# Fitting a two-helix minibinder to a universal stress protein

The target, a universal stress protein from Spirosoma: MKKALFITNCSVDSALALRNWAVENKQESIALTVVHPYDLESWELNKQAIKEAKQRAQYQLGSWLELLARLDGPDGWPGTLQTETLMASPRLAATIHLLLRTYDYVVVEDPWNQTPLVSAELLRRSGAQLCPLAESAGVLR

The starting binder, 73 residues long: NHPPSEEELEELREIREELAPRKSRMLRFAAYMIDESEDEEELREAIEKALRYLEAAFAILEEQIEEAEEESQ

Backbone model:
């Protein structure tokens, strides 16, 4: 079973992009880890703001997973799906995961980001293949 | 495996510079939560998870940088 990492912002576009990628790879059994990073807008300590950010991220991920289930139809995801929220930026979450775990694929949805989601050197050392989603209809400008 | 180029080694060092301040901030968050009541258990667990991830990732990165620097000598 191949392992894949997907960093999501829980948008509709990210669910569509992931579904398209899954269809293109349906002949493989894939253990997918979906990470919804949430970062704080301010680094000032505010217990209530941190709690609200965490709760919002968990709610967003739950709603996003319901959308993904509606998109997948009766066959569902061909493999396993694990999800988590993580207090981090998208780049930091990807960096942490590539340092801590082994992935065969890193699926990315944001080709328009001026800062790459993942370091080229980190990808090379991890052995993961970058799977860009720009081919899945330019979902992000 | 090839010895890393100077550019490749610098990419690892840039990642370290991104992780180090974040690790320091998460450590302060975790310390802040230690002084709070147990009513915030779920929030404390989220902060401690992020800190554990950062600490483990940073340690692995430091080992990779040290190995790369030794190969460059």
């Amino acid at each position: 079973m191949k392992k894949a990492l997907f960093i999501t912002n829980c948008s509709v576009d990210s669910a569509l992009a992931l579904r398209n990628w899954a269809v293109e790879n349906k002949q493989e059994s894939i253990a997918l880890t979906v990470v919804h990073p949430y970062d704080l807008e301010s680094w000032e300590l505010n217990k209530q703001a941190i709690k609200e950010a965490k709760q919002r991220a968990q709610y967003q991920l739950g709603s996003w997973l319901e959308l993904l289930a509606r998109l997948d139809g009766p066959d569902g995801w061909p493999g396993t799906l694990q999800t988590e929220t993580l207090m981090a930026s998208p780049r930091l979450a990807a960096t942490i995961h590539l340092l801590l775990r082994t992935y065969d694929y890193v699926v990315v949805e944001d080709p328009w980001n001026q800062t790459p989601l993942v370091s080229a050197e980190l990808l090379r050392r991890s052995g993961a293949q970058l799977c860009p989603l720009a081919e899945s209809a330019g979902v992000l400008r | 495996n090839h010895p890393p180029s100077e550019e490749e080694l610098e990419e690892l060092r840039e990642i370290r510079e991104e992780l180090a301040p974040r690790k320091s901030r998460m450590l302060r968050f975790a310390a802040y939560m230690i002084d709070e009541s147990e009513d915030e258990e779920e929030l404390r667990e989220a902060i401690e998870k992020a800190l554990r991830y950062l600490e483990a990732a940073f340690a692995i990165l430091e080992e990779q940088i040290e190995e790369a620097e030794e190969e460059s000598q």

The target site runs from a loop and helix around Trp43 and Lys47, across a strand bearing Met87, to a hydrophobic helix face (Leu92 to Leu100) and a charged edge near Glu121. All structures and outcomes here are predicted, not measured.

Each variant swaps binder residues in the template, the best design so far. The partners named are target residues.

## Helix 2 and the start of helix 1

Q: On helix 2, Leu43 meets target Lys47, Ile50 and Lys51, and Ala57 meets Ile96, Leu99 and Leu100. Does p.Leu43Tyr with p.Ala57Leu retain, exceed or fall short of the template's binding?

A: It is predicted to fall far short, with no reliable bound structure. Either larger side chain might crowd the interface.

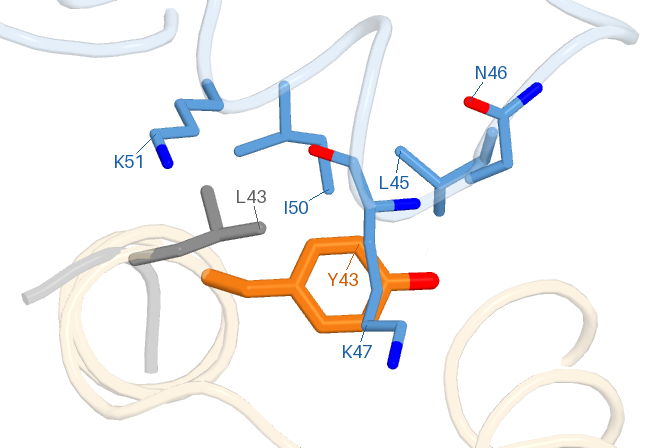
The p.Leu43Tyr swap near Lys47, Ile50 and Lys51, with old side chain gray, new orange and target residues blue. In every panel, a dashed line is a polar contact in that particular model; a bond that most other predictions lack is treated as absent in the text.

Q: Glu8 on helix 1 rests against like-charged Glu121, while Lys49 on helix 2 bonds to Glu84 and the Thr85 backbone. Do p.Glu8Tyr and p.Lys49Val improve, impair or maintain binding?

A: They likely impair it severely. No convincing complex emerges, though valine could make neither of lysine's bonds.

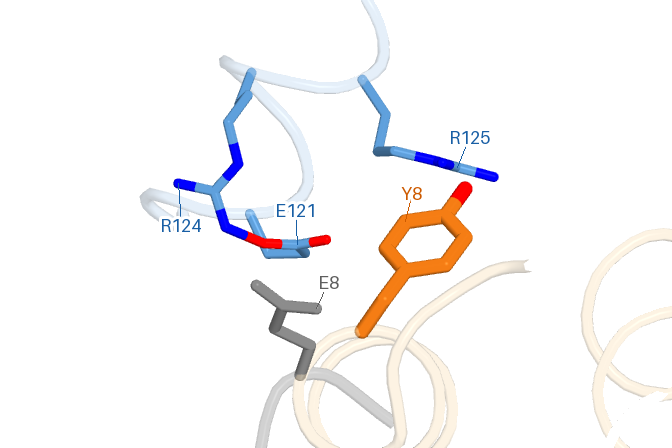
The p.Glu8Tyr swap beside Glu121, Arg124 and Arg125.

Q: On helix 1, Glu8 touches Glu121 and Glu18 salt-bridges Arg91. Does p.Glu8Met with p.Glu18Val weaken binding?

A: Yes, the prediction is weaker. Met8 keeps its contact without the repulsion, but Val18 finds no lasting partner, so the lost bridge is the likelier cause.

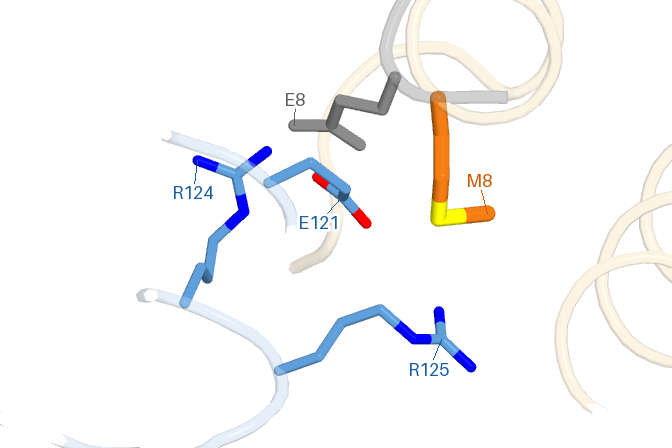
The p.Glu8Met swap near Glu121 and Arg125.

Q: Lys49 holds the target strand, and Leu54 leans on Leu92 and Ile96. How do p.Lys49Asn and p.Leu54Phe compare with the template?

A: They fall far short in the prediction, which cannot place the binder with certainty. Lost charge or added bulk could be responsible.

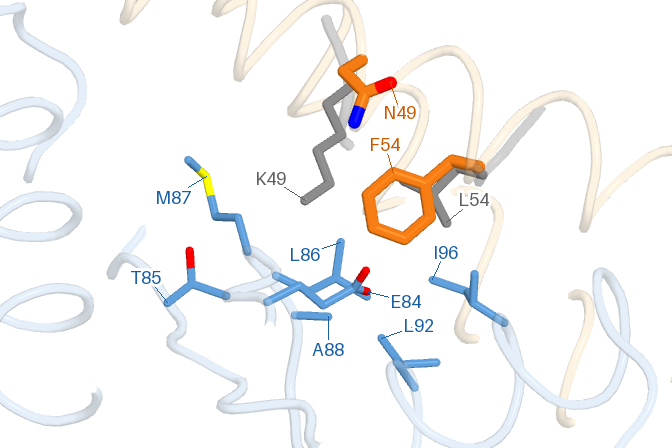
The p.Lys49Asn and p.Leu54Phe swaps by Glu84, Leu92 and Ile96.

Q: Lys49 pairs with Glu84, and Ile60, further along helix 2, covers Leu99 and Leu100. What should we expect from p.Lys49Tyr with p.Ile60Tyr?

A: Likely much poorer binding. Tyr49 hydrogen-bonds to Glu84 and touches Leu86, but binder Tyr53 loses its own Glu84 bond and Tyr60 reaches only Leu99. The rings may disturb the helix's seating.

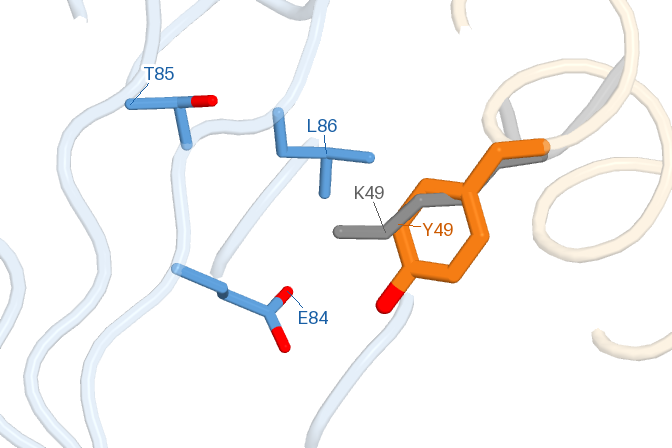
The p.Lys49Tyr swap beside Glu84, Thr85 and Leu86.

Q: On helix 1, Glu11 hydrogen-bonds to Ser119 and the Glu121 backbone, while Leu19 grazes Leu92, Thr95 and Leu99. Do p.Glu11Gln and p.Leu19Phe weaken binding?

A: No, predicted binding looks unaffected, and the template stays. Gln11 drops the Ser119 bond while Phe19 settles against Arg91, Leu92 and Thr95, perhaps an even trade.

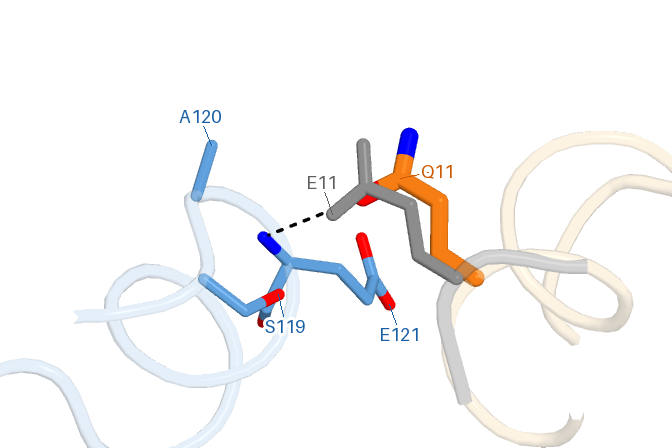
The p.Glu11Gln swap near Ser119 and Glu121.

## The central strand and neighboring loop

Q: On helix 2, Ala50 only brushes Leu86 and Met87, and Ala56 brushes Leu100. Where do p.Ala50Asp and p.Ala56Gly land against the template?

A: They exceed it in predicted binding, and both are carried forward. Asp50 contacts Leu86 and hydrogen-bonds to the Met87 backbone, while Gly56 stays marginal. A carboxylate suits an exposed backbone NH, making Asp50 the plausible, though unisolated, contributor. Binder Lys49 loses its salt bridge, so that bond appears dispensable here.

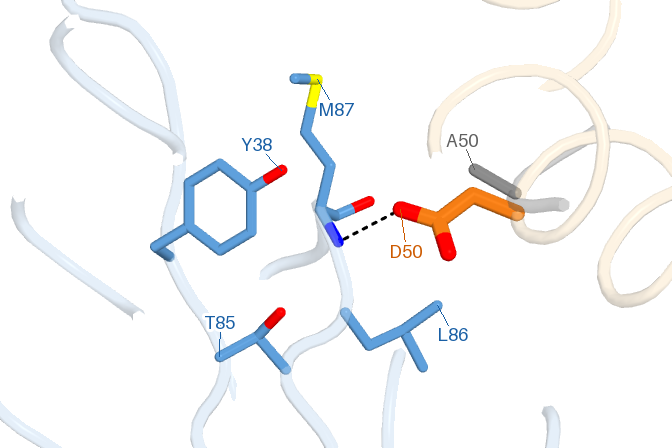
The p.Ala50Asp swap against Leu86 and Met87.

Q: Arg22 on helix 1 salt-bridges Asp39, bonds to the Met87 backbone and touches Trp43 and Leu92. Leu61 on helix 2 meets Leu99. Do p.Arg22Tyr and p.Leu61Ala help, hurt or change nothing?

A: They likely help, and both join the template. Tyr22 hydrogen-bonds to Asp39 and nestles among Trp43, Ala88 and Leu92, while Ala61 nearly lets go of Leu99. Binder Pro21 and Arg25 gain contacts with Trp43 and Met87, respectively. A ring with a polar tip may suit this mixed surface.

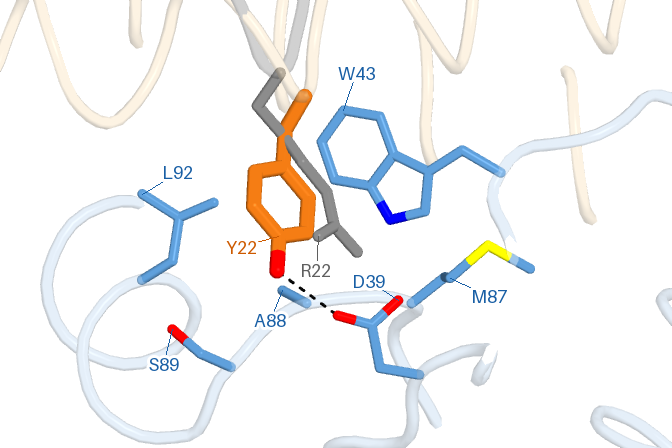
The p.Arg22Tyr swap among Asp39, Trp43, Ala88 and Leu92.

Q: Tyr32, late in helix 1, lies along Leu45, Asn46 and Lys47, bonding to the Lys47 backbone. Ile60 covers Leu99 and Leu100. Does p.Tyr32Arg with p.Ile60Val weaken binding?

A: Yes, sharply, in the prediction. Arg32 merely skims Leu45 and Val60 misses Leu100, so thinner packing at either spot may matter.

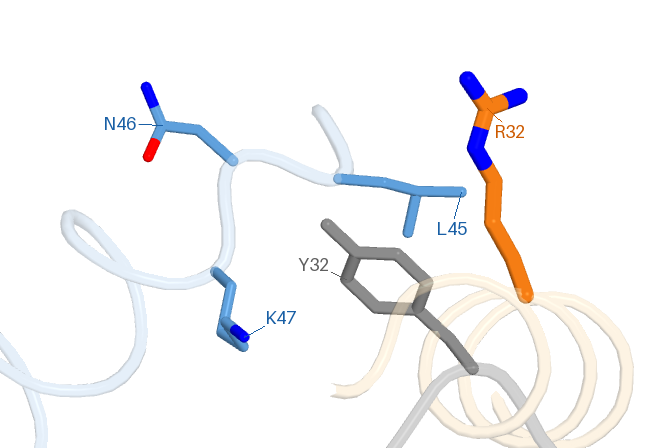
The p.Tyr32Arg swap beside Leu45, Asn46 and Lys47.

Q: On helix 2, Ala46 touches Lys54 and Asp50 grips the Met87 backbone. How does p.Ala46Glu with p.Asp50Ser measure up?

A: Predicted binding falls short. Glu46 gains bonds to Tyr38 and Lys54, but Ser50 loses the backbone bond, and binder Tyr22 loses its bond to Asp39. These central contacts seem worth more than the new ones.

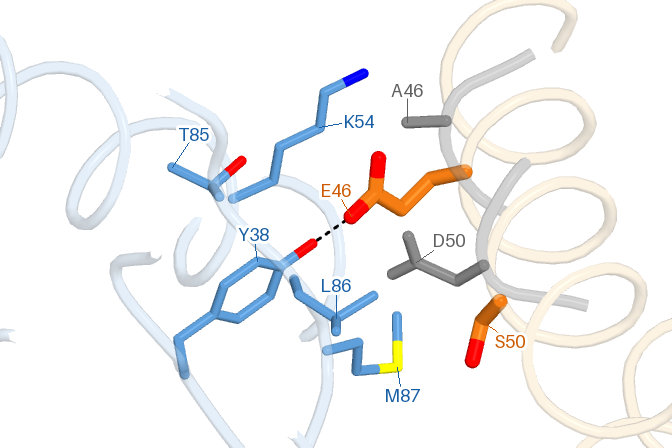
The p.Ala46Glu and p.Asp50Ser swaps near Tyr38, Lys54 and Met87.

## The hydrophobic face and its flanks

Q: Glu11 bonds to Ser119 and Glu121. Tyr53, midway along helix 2, bonds to Glu84 and Arg101 and contacts Leu86, Ile96 and Leu100. What is the likely effect of p.Glu11Arg with p.Tyr53Leu?

A: Binding is likely maintained, and neither swap is kept. Arg11 still touches Glu121 and Leu53 keeps only Leu100. Binder Glu8 gains a bridge to Arg124, but the contacts don't fully explain this tolerance.

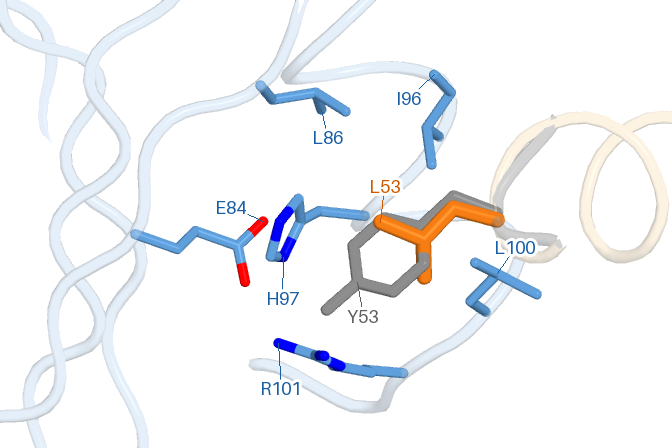
The p.Tyr53Leu swap near Glu84, Leu100 and Arg101.

Q: Tyr22 sits among Asp39, Trp43, Ala88 and Leu92, while Lys49 now just grazes Thr85 and Leu86. Do p.Tyr22Arg and p.Lys49Asp weaken binding?

A: Yes, a large loss is predicted. Arg22 bridges to Asp39 but misses Trp43 and Ala88, and Asp49 has no stable partner. This supports tyrosine at 22, although an acid near Glu84 could also hurt.

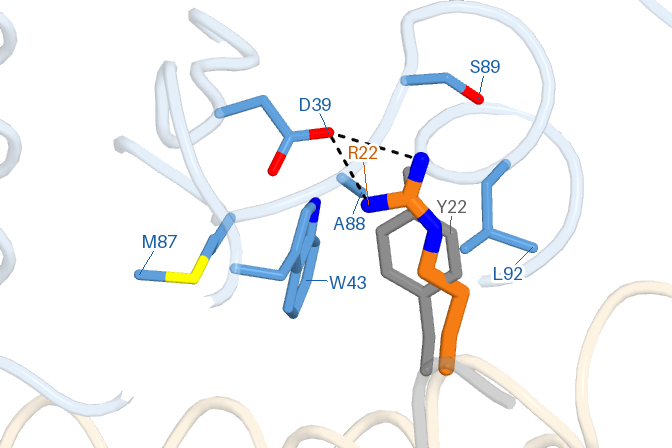
The p.Tyr22Arg swap near Asp39, Trp43 and Leu92.

Q: On helix 1, Ile15 meets Ser119 and Leu122, and Met33 meets Lys47. Does p.Ile15Val with p.Met33Lys beat, match or trail the template?

A: It roughly matches it in the prediction, so the template stands. Val15 makes only glancing contact and Lys33 disengages, suggesting neither original contact is essential.

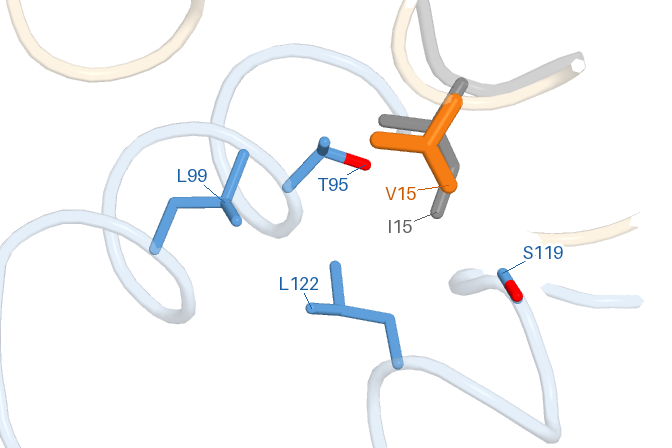
The p.Ile15Val swap near Ser119 and Leu122.

Q: Tyr32 lines the stretch from Leu45 to Lys47, and Tyr53 links Glu84 and Arg101 to the hydrophobic face. Do p.Tyr32Arg and p.Tyr53Lys improve, impair or maintain binding?

A: They likely impair it greatly. Arg32 holds only the Leu45 backbone. Lys53 bridges to Glu84 and touches Leu100, but sits near like-charged Arg101. Lost ring packing at 32 and repulsion at 53 are both plausible causes.

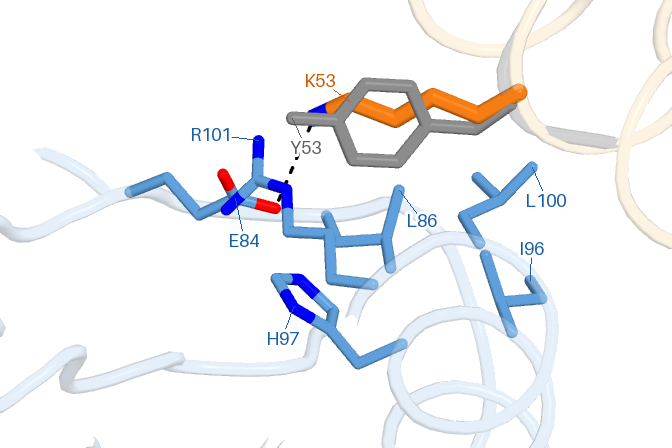
The p.Tyr53Lys swap by Glu84, Leu100 and Arg101.

## The loop from Asp39 to Lys47

Q: On helix 1, Arg25 salt-bridges Asp39 and lies against Trp43 and Met87, while Glu36 touches Lys47. Does p.Arg25Ser with p.Glu36Tyr weaken binding?

A: Yes, predicted binding drops steeply. Tyr36 still meets Lys47, but Ser25 keeps only Trp43, and binder Pro21 and Met26 lose contacts too. Arginine's reach and charge probably brace this region.

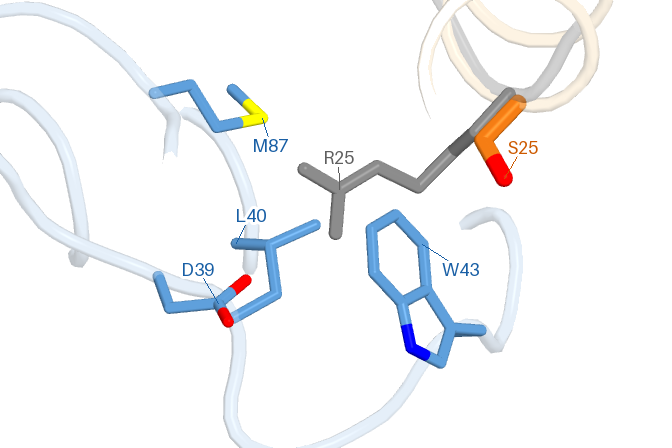
The p.Arg25Ser swap near Asp39, Trp43 and Met87.

Q: Tyr32 rests along Leu45 to Lys47, and Gly56 scarcely reaches Leu100. How does p.Tyr32Lys with p.Gly56Val compare with the template?

A: It is predicted to fall far short. Lys32 only brushes Leu45. Val56 gains contact with Leu100, but binder Tyr53 slips off Leu86. Losing the ring at 32 may be costly, as may crowding at 56.

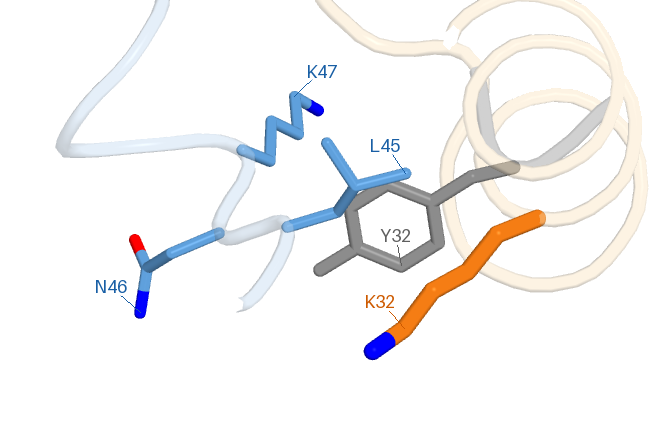
The p.Tyr32Lys swap beside Leu45, Asn46 and Lys47.

## What this target wants

The best design carries p.Arg22Tyr, p.Ala50Asp, p.Ala56Gly and p.Leu61Ala. It is predicted to bind far better than the start, with a confidently modelled interface.

Its sequence: NHPPSEEELEELREIREELAPYKSRMLRFAAYMIDESEDEEELREAIEKDLRYLEGAFAIAEEQIEEAEEESQ

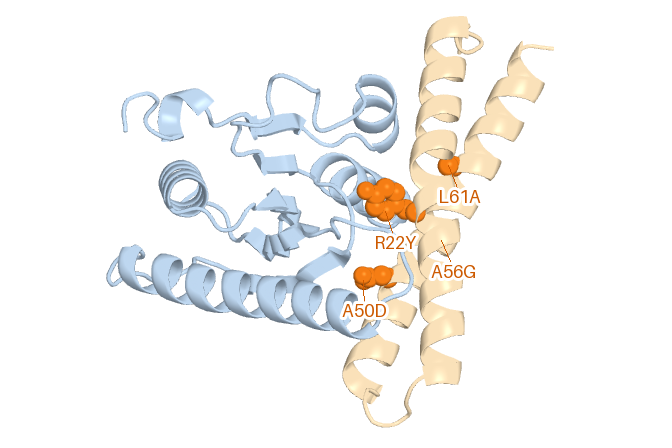
The final complex, target pale blue and binder pale orange, with side chains changed from the start as orange spheres.

Every variant pairs two swaps, so lessons about single positions are inferences. The predictions favor a binder centered on target Asp39, Trp43 and Met87. That means a ring with a hydrogen-bonding tip at binder position 22, a long positive side chain at 25, and aspartate at 50 to meet the strand's backbone. On the flanks, they favor Tyr32 along the loop, Glu18 opposite Arg91, and Ile60 across Leu99 and Leu100. Binder positions 11, 15, 19 and 33 look more forgiving, and 53 tolerates leucine in the pairing tried.

The predictions argue against positive residues at 32, near target Lys47, and against extra bulk at 54, 56, 57 or 60, facing the hydrophobic helix. Every variant replacing Lys49 also fares badly, although its contacts leave the reason unclear.